# A nanobody against a Rhodopseudomonas phage tail assembly protein

The target is a phage tail assembly protein from Rhodopseudomonas.

Target sequence: MAEFTRDPDGSRTRMLIKPIEGHGETVIKAIRLRPPRYRDILANGDPTQLIVMDGAALPQTDMGTVGKYIAALSLDAAGGDKVDPGLLEQLDYRDALALTDAVADFFSAASRSATPPPTN

Starting nanobody, numbered sequentially rather than by an antibody scheme: EVQLQASGGGLVQAGGSLRLSCAASGSSFTIFFSAWYRQSPGKERELVAKSFFGLTSSADSVKGRFTISNDAAKNTVDLQMNSLKPEDTAVYYCNAVLTPLGTRPSDAEEVWGQGTQVTVSS

Backbone model:
């Protein structure tokens, strides 16, 4: 199953397994991550680091950096309103992992596939 | 084969402090999310504190007294418990969502540690 969708505007949208409560008794059923801007990248850097282990470079996700992106990029998909970062503590861990994948997807070669790689 | 090992429990007087620690055994891991739960006899297991995207929170019953933190140098998840009360007497369990280094976040799985007893005397 897809963890998230890639939207036409470059956003990534996750339909939540467990909806979260918004302000004023609203319910957030889906989170849309807007694409990061240059300012976001300057402030936060790349969420993935390479660690050398036995001569091989292995990716490691920096969850502090991912959290900063999720806080900066999250919108309520229904209305486009920014999600108060404090509300994100309600996320089911599977939804949180999907959003983590979506953040990483912004920085992968595959996510730049508005020009997909050759398929030979 | 991945096991979480909780330690630091014991007997302490009311008003005292304890620090619980939870470590993943085996290879190096990325810990995505972590939490501490507790269970008193005859009661359901309850969430005490969690760490989520580097943000922490605590249950209302322990707010201001218990703090969850990560120790990056030791790759552990710790629970600092201050101003302990007899009502805090319980078995404490750590819980984490983690995966070996070099794997994707979506490959992560939830793992539970064995409990550690905390007993707070009057």

All structures and binding effects described here are predicted by computer, not measured at the bench.

## CDR2 and the neighboring loops

Round 1 changes the binder from S to A at position 28, K to E at 50, T to S at 56 and S to H at 57. The modelled interface deteriorates, with no reliable pose. Only K50 had a firm contact, a hydrogen bond to the backbone of target E89, so the charge reversal is a suspect.

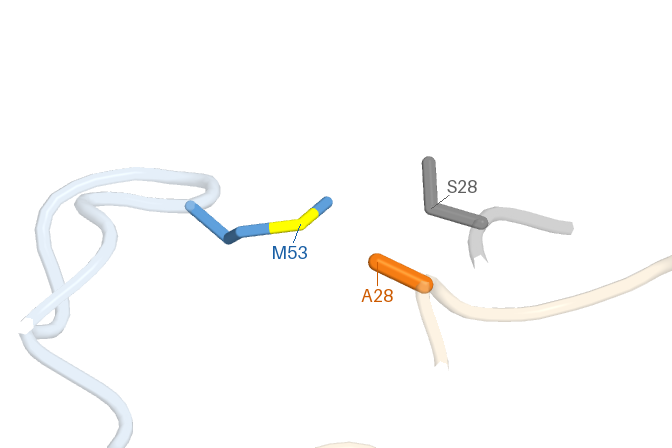
S to A at position 28 near target M53, with the old side chain gray, the new one orange and target residues blue. Each close-up shows one of several predicted models, with close polar atoms joined by dashes; some don't hold up in repeat predictions, and the text doesn't count them.

Round 2 tries F to Y at position 52, L to F at 55, L to F at 101 and S to G at 106. Predicted binding is weaker. Y52 hydrogen-bonds to the backbone of target L88, E89 and L91, but G106 gives up the bonds to target D101, and binder F32, F33 and V97 lose some packing. These losses may outweigh the gain.

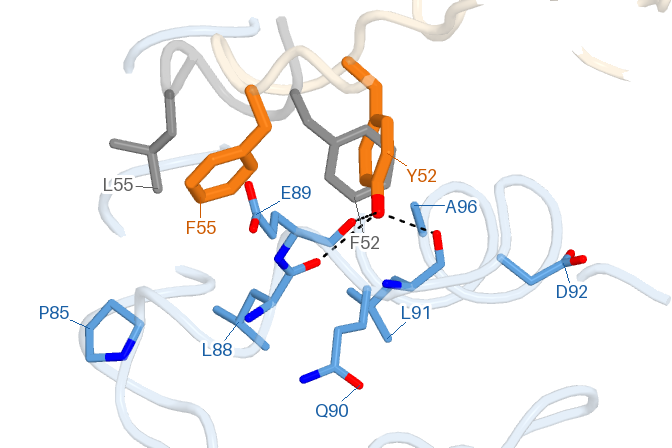
F to Y at position 52 and L to F at 55, with target P85, L88 through D92 and A96.

Round 3 pairs L to H at position 55 with G to Y at 102. The modelled interface deteriorates sharply and its geometry becomes uncertain. L55 only grazed the target, whereas G102 bonded backbone to backbone with target P59, an approach that a bulky ring might obstruct.

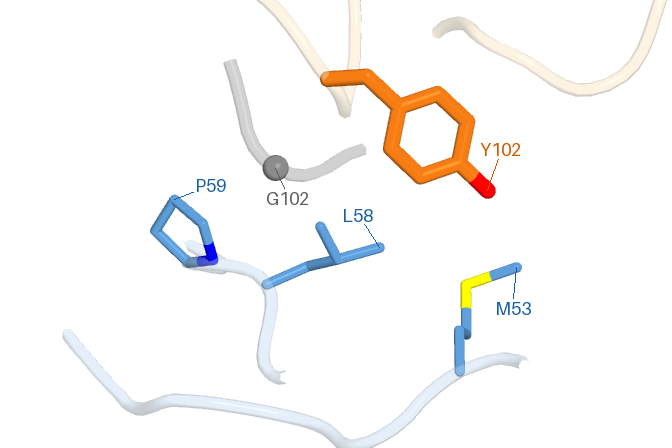
G to Y at position 102, with target M53, L58 and P59.

## CDR3 and its surroundings

Round 4 brings L to I at position 101, P to N at 105, S to N at 106 and E to S at 110. Predicted binding holds about level. I101 trades target Q60 for I51, M53 and L58, while N105 hydrogen-bonds to target D101 and N106 to E3. These contacts may simply offset the lost bonds from binder S106 and G102.

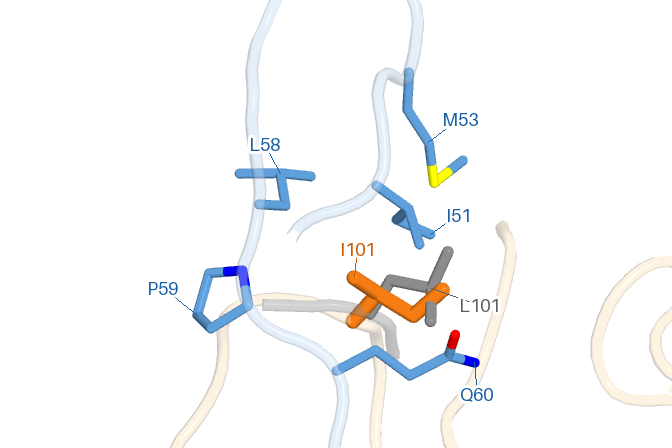
L to I at position 101, with target I51, M53, L58, P59 and Q60.

Round 5 combines S to G at position 28, F to H at 33, T to S at 56 and S to E at 106. The design is predicted to bind far more weakly and finds no convincing placement. F33 lay on the greasy surface of target M63, Y93, A96 and L97, which may suit histidine poorly. E106 also puts an acid where serine bonded to the target's acidic D101.

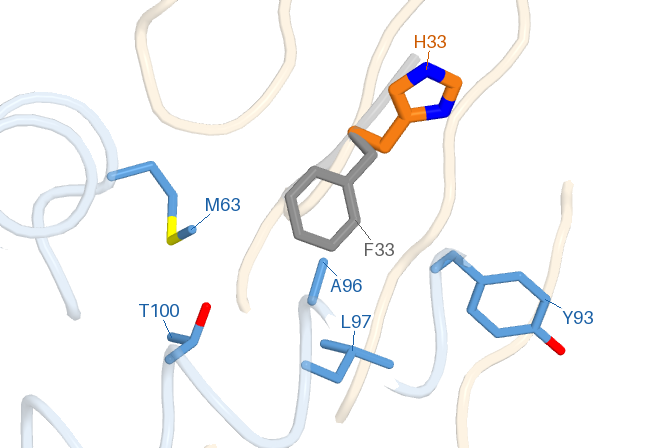
F to H at position 33, with target M63, Y93, A96, L97 and T100.

In round 6 the substitutions are S to V at position 28, K to A at 50, S to K at 57 and L to G at 101. The modelled interface deteriorates badly, leaving no trustworthy pose. The side chains that reached target E89 and Q60 are both cut away, though neither loss can be singled out.

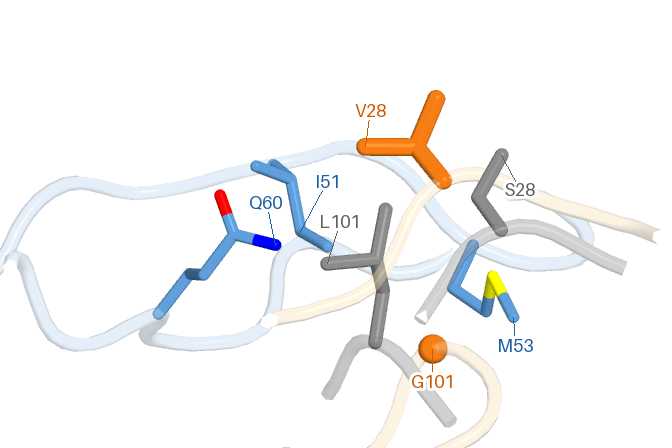
L to G at position 101 and S to V at 28, with target I51, M53 and Q60.

Round 7 tests S to Y at position 106. This design is predicted to bind more tightly and becomes the incumbent. Tyrosine gives up serine's side-chain bond to target D101 but keeps the backbone one, and lays its ring against target E3, L97 and A98. Binder R104 also gains a salt bridge to E3. The extra buried surface and charge pairing plausibly explain the gain.

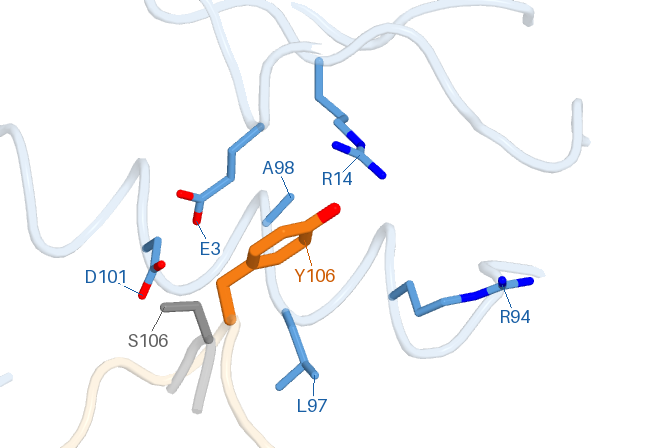
S to Y at position 106, with target E3, R14, R94, L97, A98 and D101.

Round 8 takes F to R at position 52 and R to E at 104. Predicted binding is much weaker, and no dependable pose emerges. F52 rested against target E89 and A96, while R104 paired with the target's acidic E3 and D101. Glutamate would probably turn that attraction into repulsion.

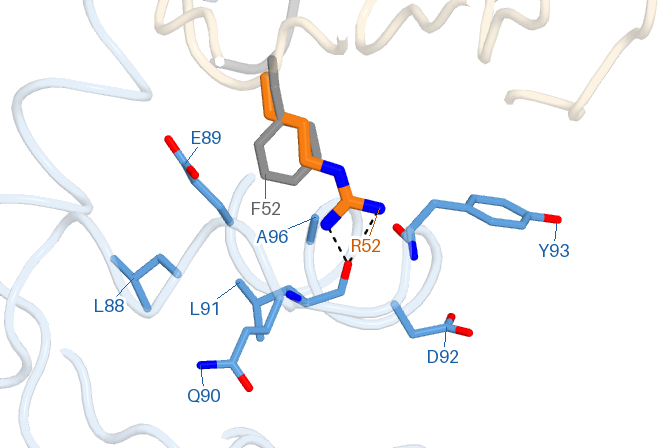
F to R at position 52, with target L88 through Y93 and A96.

Round 9 introduces S to D at position 28, V to L at 97, L to V at 101 and P to Y at 105. The modelled interface deteriorates steeply, without a credible pose. Binder V97 sat against target Y93 and L97, and P105 against T100 and D101. Larger side chains may not fit there, but the cause is unresolved.

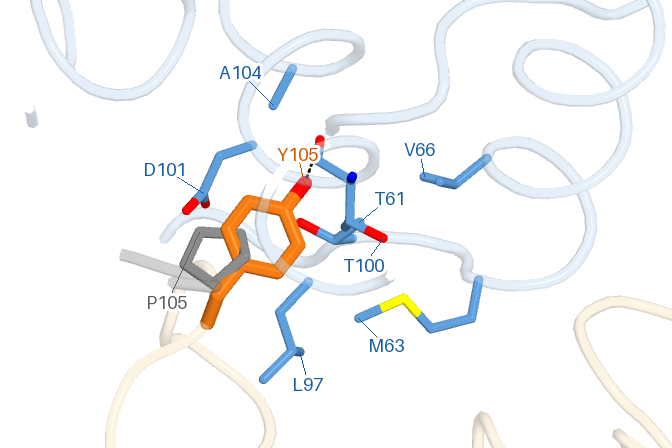
P to Y at position 105, with target T61, M63, V66, L97, T100, D101 and A104.

## The target's helical surface

Round 10 tries F to L at position 53. The modelled interface is about as good as the incumbent's. Leucine leaves target M63, V66, G67 and I70, keeps A96 and picks up L88, while binder F33 gains contact with target Y93. The ring appears dispensable.

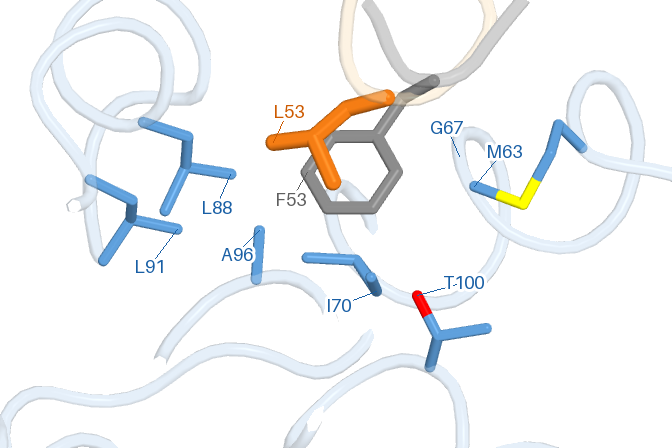
F to L at position 53, with target M63, G67, I70, L88, L91, A96 and T100.

Round 11 makes F to W at position 53 and G to M at 102. The variant is predicted to bind more weakly. W53 reaches target L91 and L99 and hydrogen-bonds to T100, and M102 meets target L58. However, binder F32 loses target T61, F33 loses M63 and A96, and binder R104 approaches the like-charged target R6. The added bulk may shift the whole nanobody.

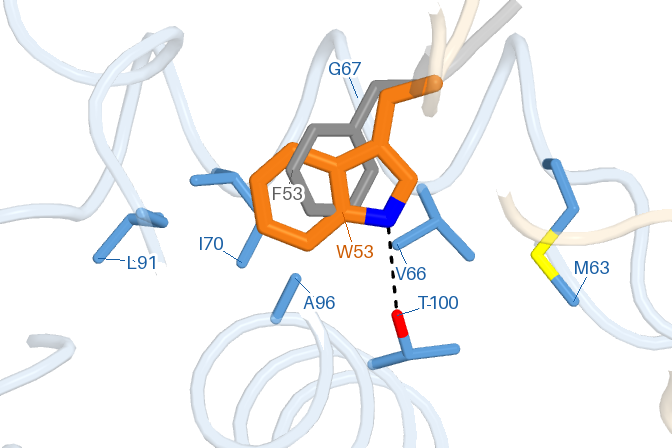
F to W at position 53, with target M63, V66, G67, I70, L91, A96 and T100.

Round 12 changes Y to E at position 106. Predicted binding falls a long way. Glutamate holds none of tyrosine's contacts, and binder F32, F33 and E110 lose packing too. Repulsion from target E3 and D101 is a likely reason.

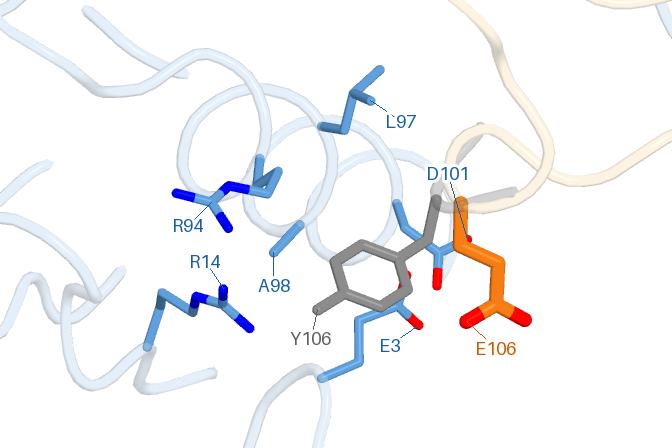
Y to E at position 106, with target E3, R14, R94, L97, A98 and D101.

Round 13 joins F to L at position 53 with P to A at 105. The modelled interface improves, and both substitutions pass into the incumbent. L53 keeps only target A96. A105 lies against target L97 and T100 and bonds to D101 through its backbone, which unlike proline's can donate a hydrogen bond. Binder Y106 also gains a bond to target R14. Since L53 alone was neutral, alanine probably supplies the gain, independently or together with it.

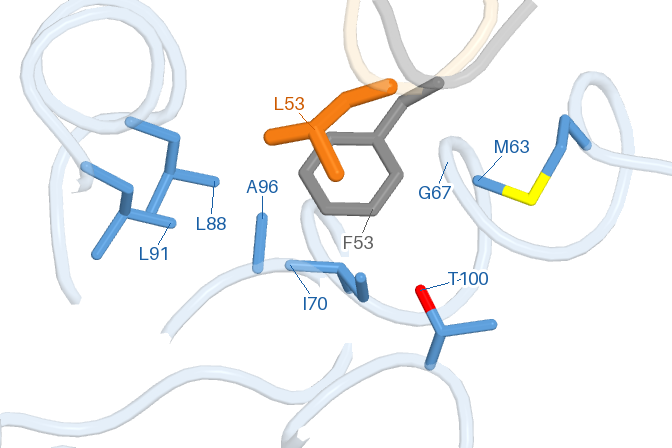
F to L at position 53, with target M63, G67, I70, L88, L91, A96 and T100.

## The strand around target Q60 and the adjoining helices

Round 14 makes T to Q at position 30, L to K at 55, P to R at 100 and L to R at 101. The result is predicted to bind more tightly, and all four are carried forward. Q30 hydrogen-bonds to the backbone of target T61. R101 keeps leucine's contact with target L58 and adds bonds to Q60 and the P59 backbone. Binder S27 and N75 settle against target M53, and A72 against Q60. K55 and R100 make no lasting contact, so the long polar side chains reaching the strand look the likelier contributors.

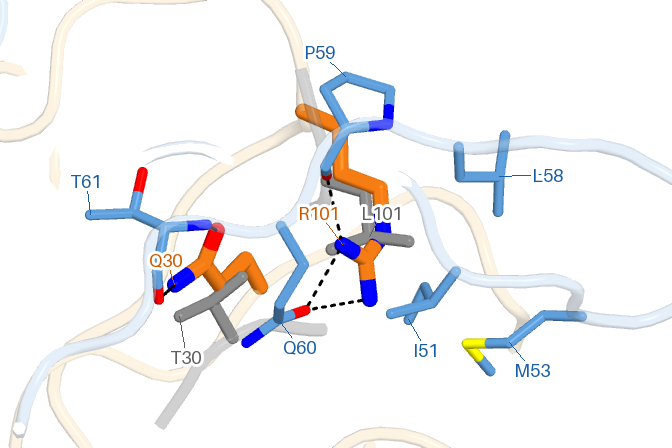
L to R at position 101 and T to Q at 30, with target I51, M53 and L58 through T61.

Round 15 tests L to P at position 53. The modelled interface deteriorates markedly. Proline moves from target A96 to M63 and V66, and binder F52 loses target L91, Y93 and A96. New links from binder G54 to target M63 and from K55 to E89 do not compensate. Proline probably reshapes CDR2 at the expense of F52.

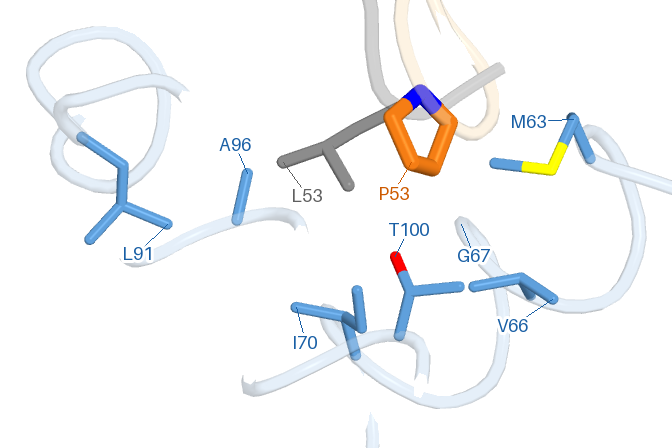
L to P at position 53, with target M63, V66, G67, I70, L91, A96 and T100.

Round 16 combines F to L at position 33 with Y to N at 106. Predicted binding is essentially unchanged. Yet L33 only brushes target Y93, and N106 keeps none of tyrosine's interactions. The contacts do not explain this tolerance.

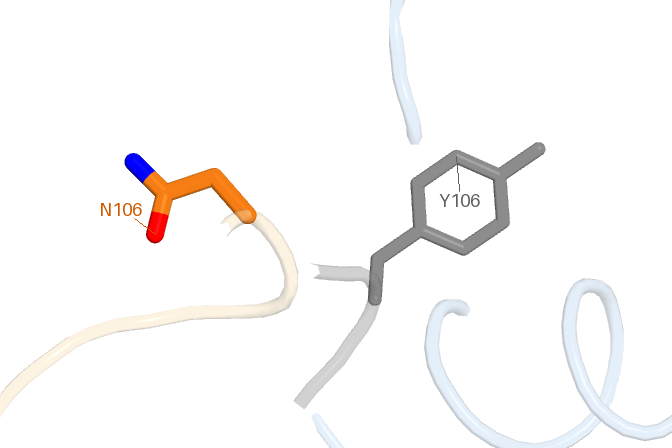
Y to N at position 106, with the old binder laid onto the new pose and no target residue close enough to draw.

Round 17 isolates F to L at position 33. The modelled interface holds roughly steady, and the incumbent stays. Leucine retains target Y93 but not M63, A96 or L97, suggesting that a smaller hydrophobic side chain suffices.

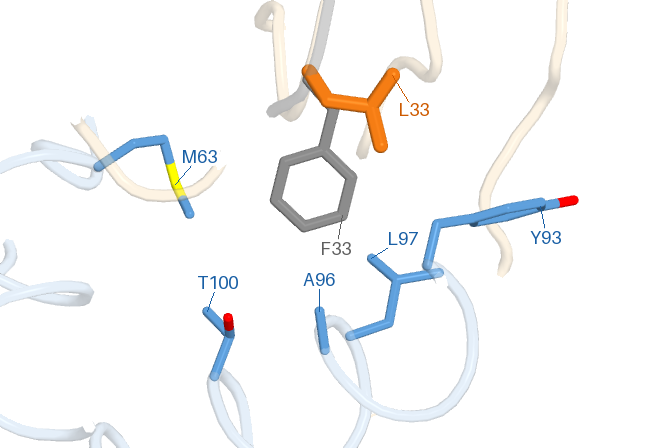
F to L at position 33, with target M63, Y93, A96, L97 and T100.

Round 18 changes R to T at position 101. The design is predicted to bind much more weakly. Threonine still touches target L58 but loses arginine's bonds to P59 and Q60, and binder Q30, A72 and N75 lose packing along the strand. Binder G102 regains its backbone bond to P59, apparently too little to replace arginine's reach.

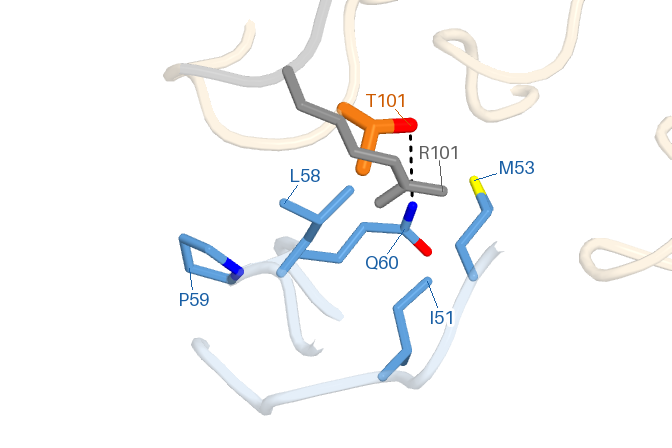
R to T at position 101, with target I51, M53, L58, P59 and Q60.

## The whole interface

The best design comes from round 14. It carries Q30, L53, K55, R100, R101, A105 and Y106, has a confidently modelled interface and is predicted to bind far more tightly than the start.

Final sequence: EVQLQASGGGLVQAGGSLRLSCAASGSSFQIFFSAWYRQSPGKERELVAKSFLGKTSSADSVKGRFTISNDAAKNTVDLQMNSLKPEDTAVYYCNAVLTRRGTRAYDAEEVWGQGTQVTVSS

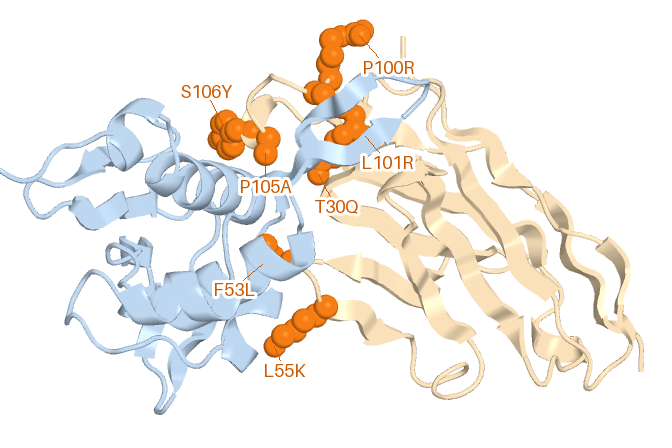
The final complex, with the target pale blue, the binder pale orange and the side chains that differ from the start as orange spheres.

The predictions favor hydrophobic cover over target M63, Y93, A96 and L97, supplied by binder F32, F33, F52 and V97. Leucine serves about as well as phenylalanine at binder positions 33 and 53. Along target L58 to T61, they favor long hydrogen-bonding side chains, most clearly R101 and possibly Q30. Near target E3 and D101, they favor a positive R104, a small A105 with its backbone free to bond, and Y106, although asparagine is tolerated there.

The predictions argue against glutamate at binder position 106, proline at 53 and threonine at 101. On evidence from combined substitutions only, they also discourage an acid at 104, bulk at 102, tryptophan at 53 and replacing K50.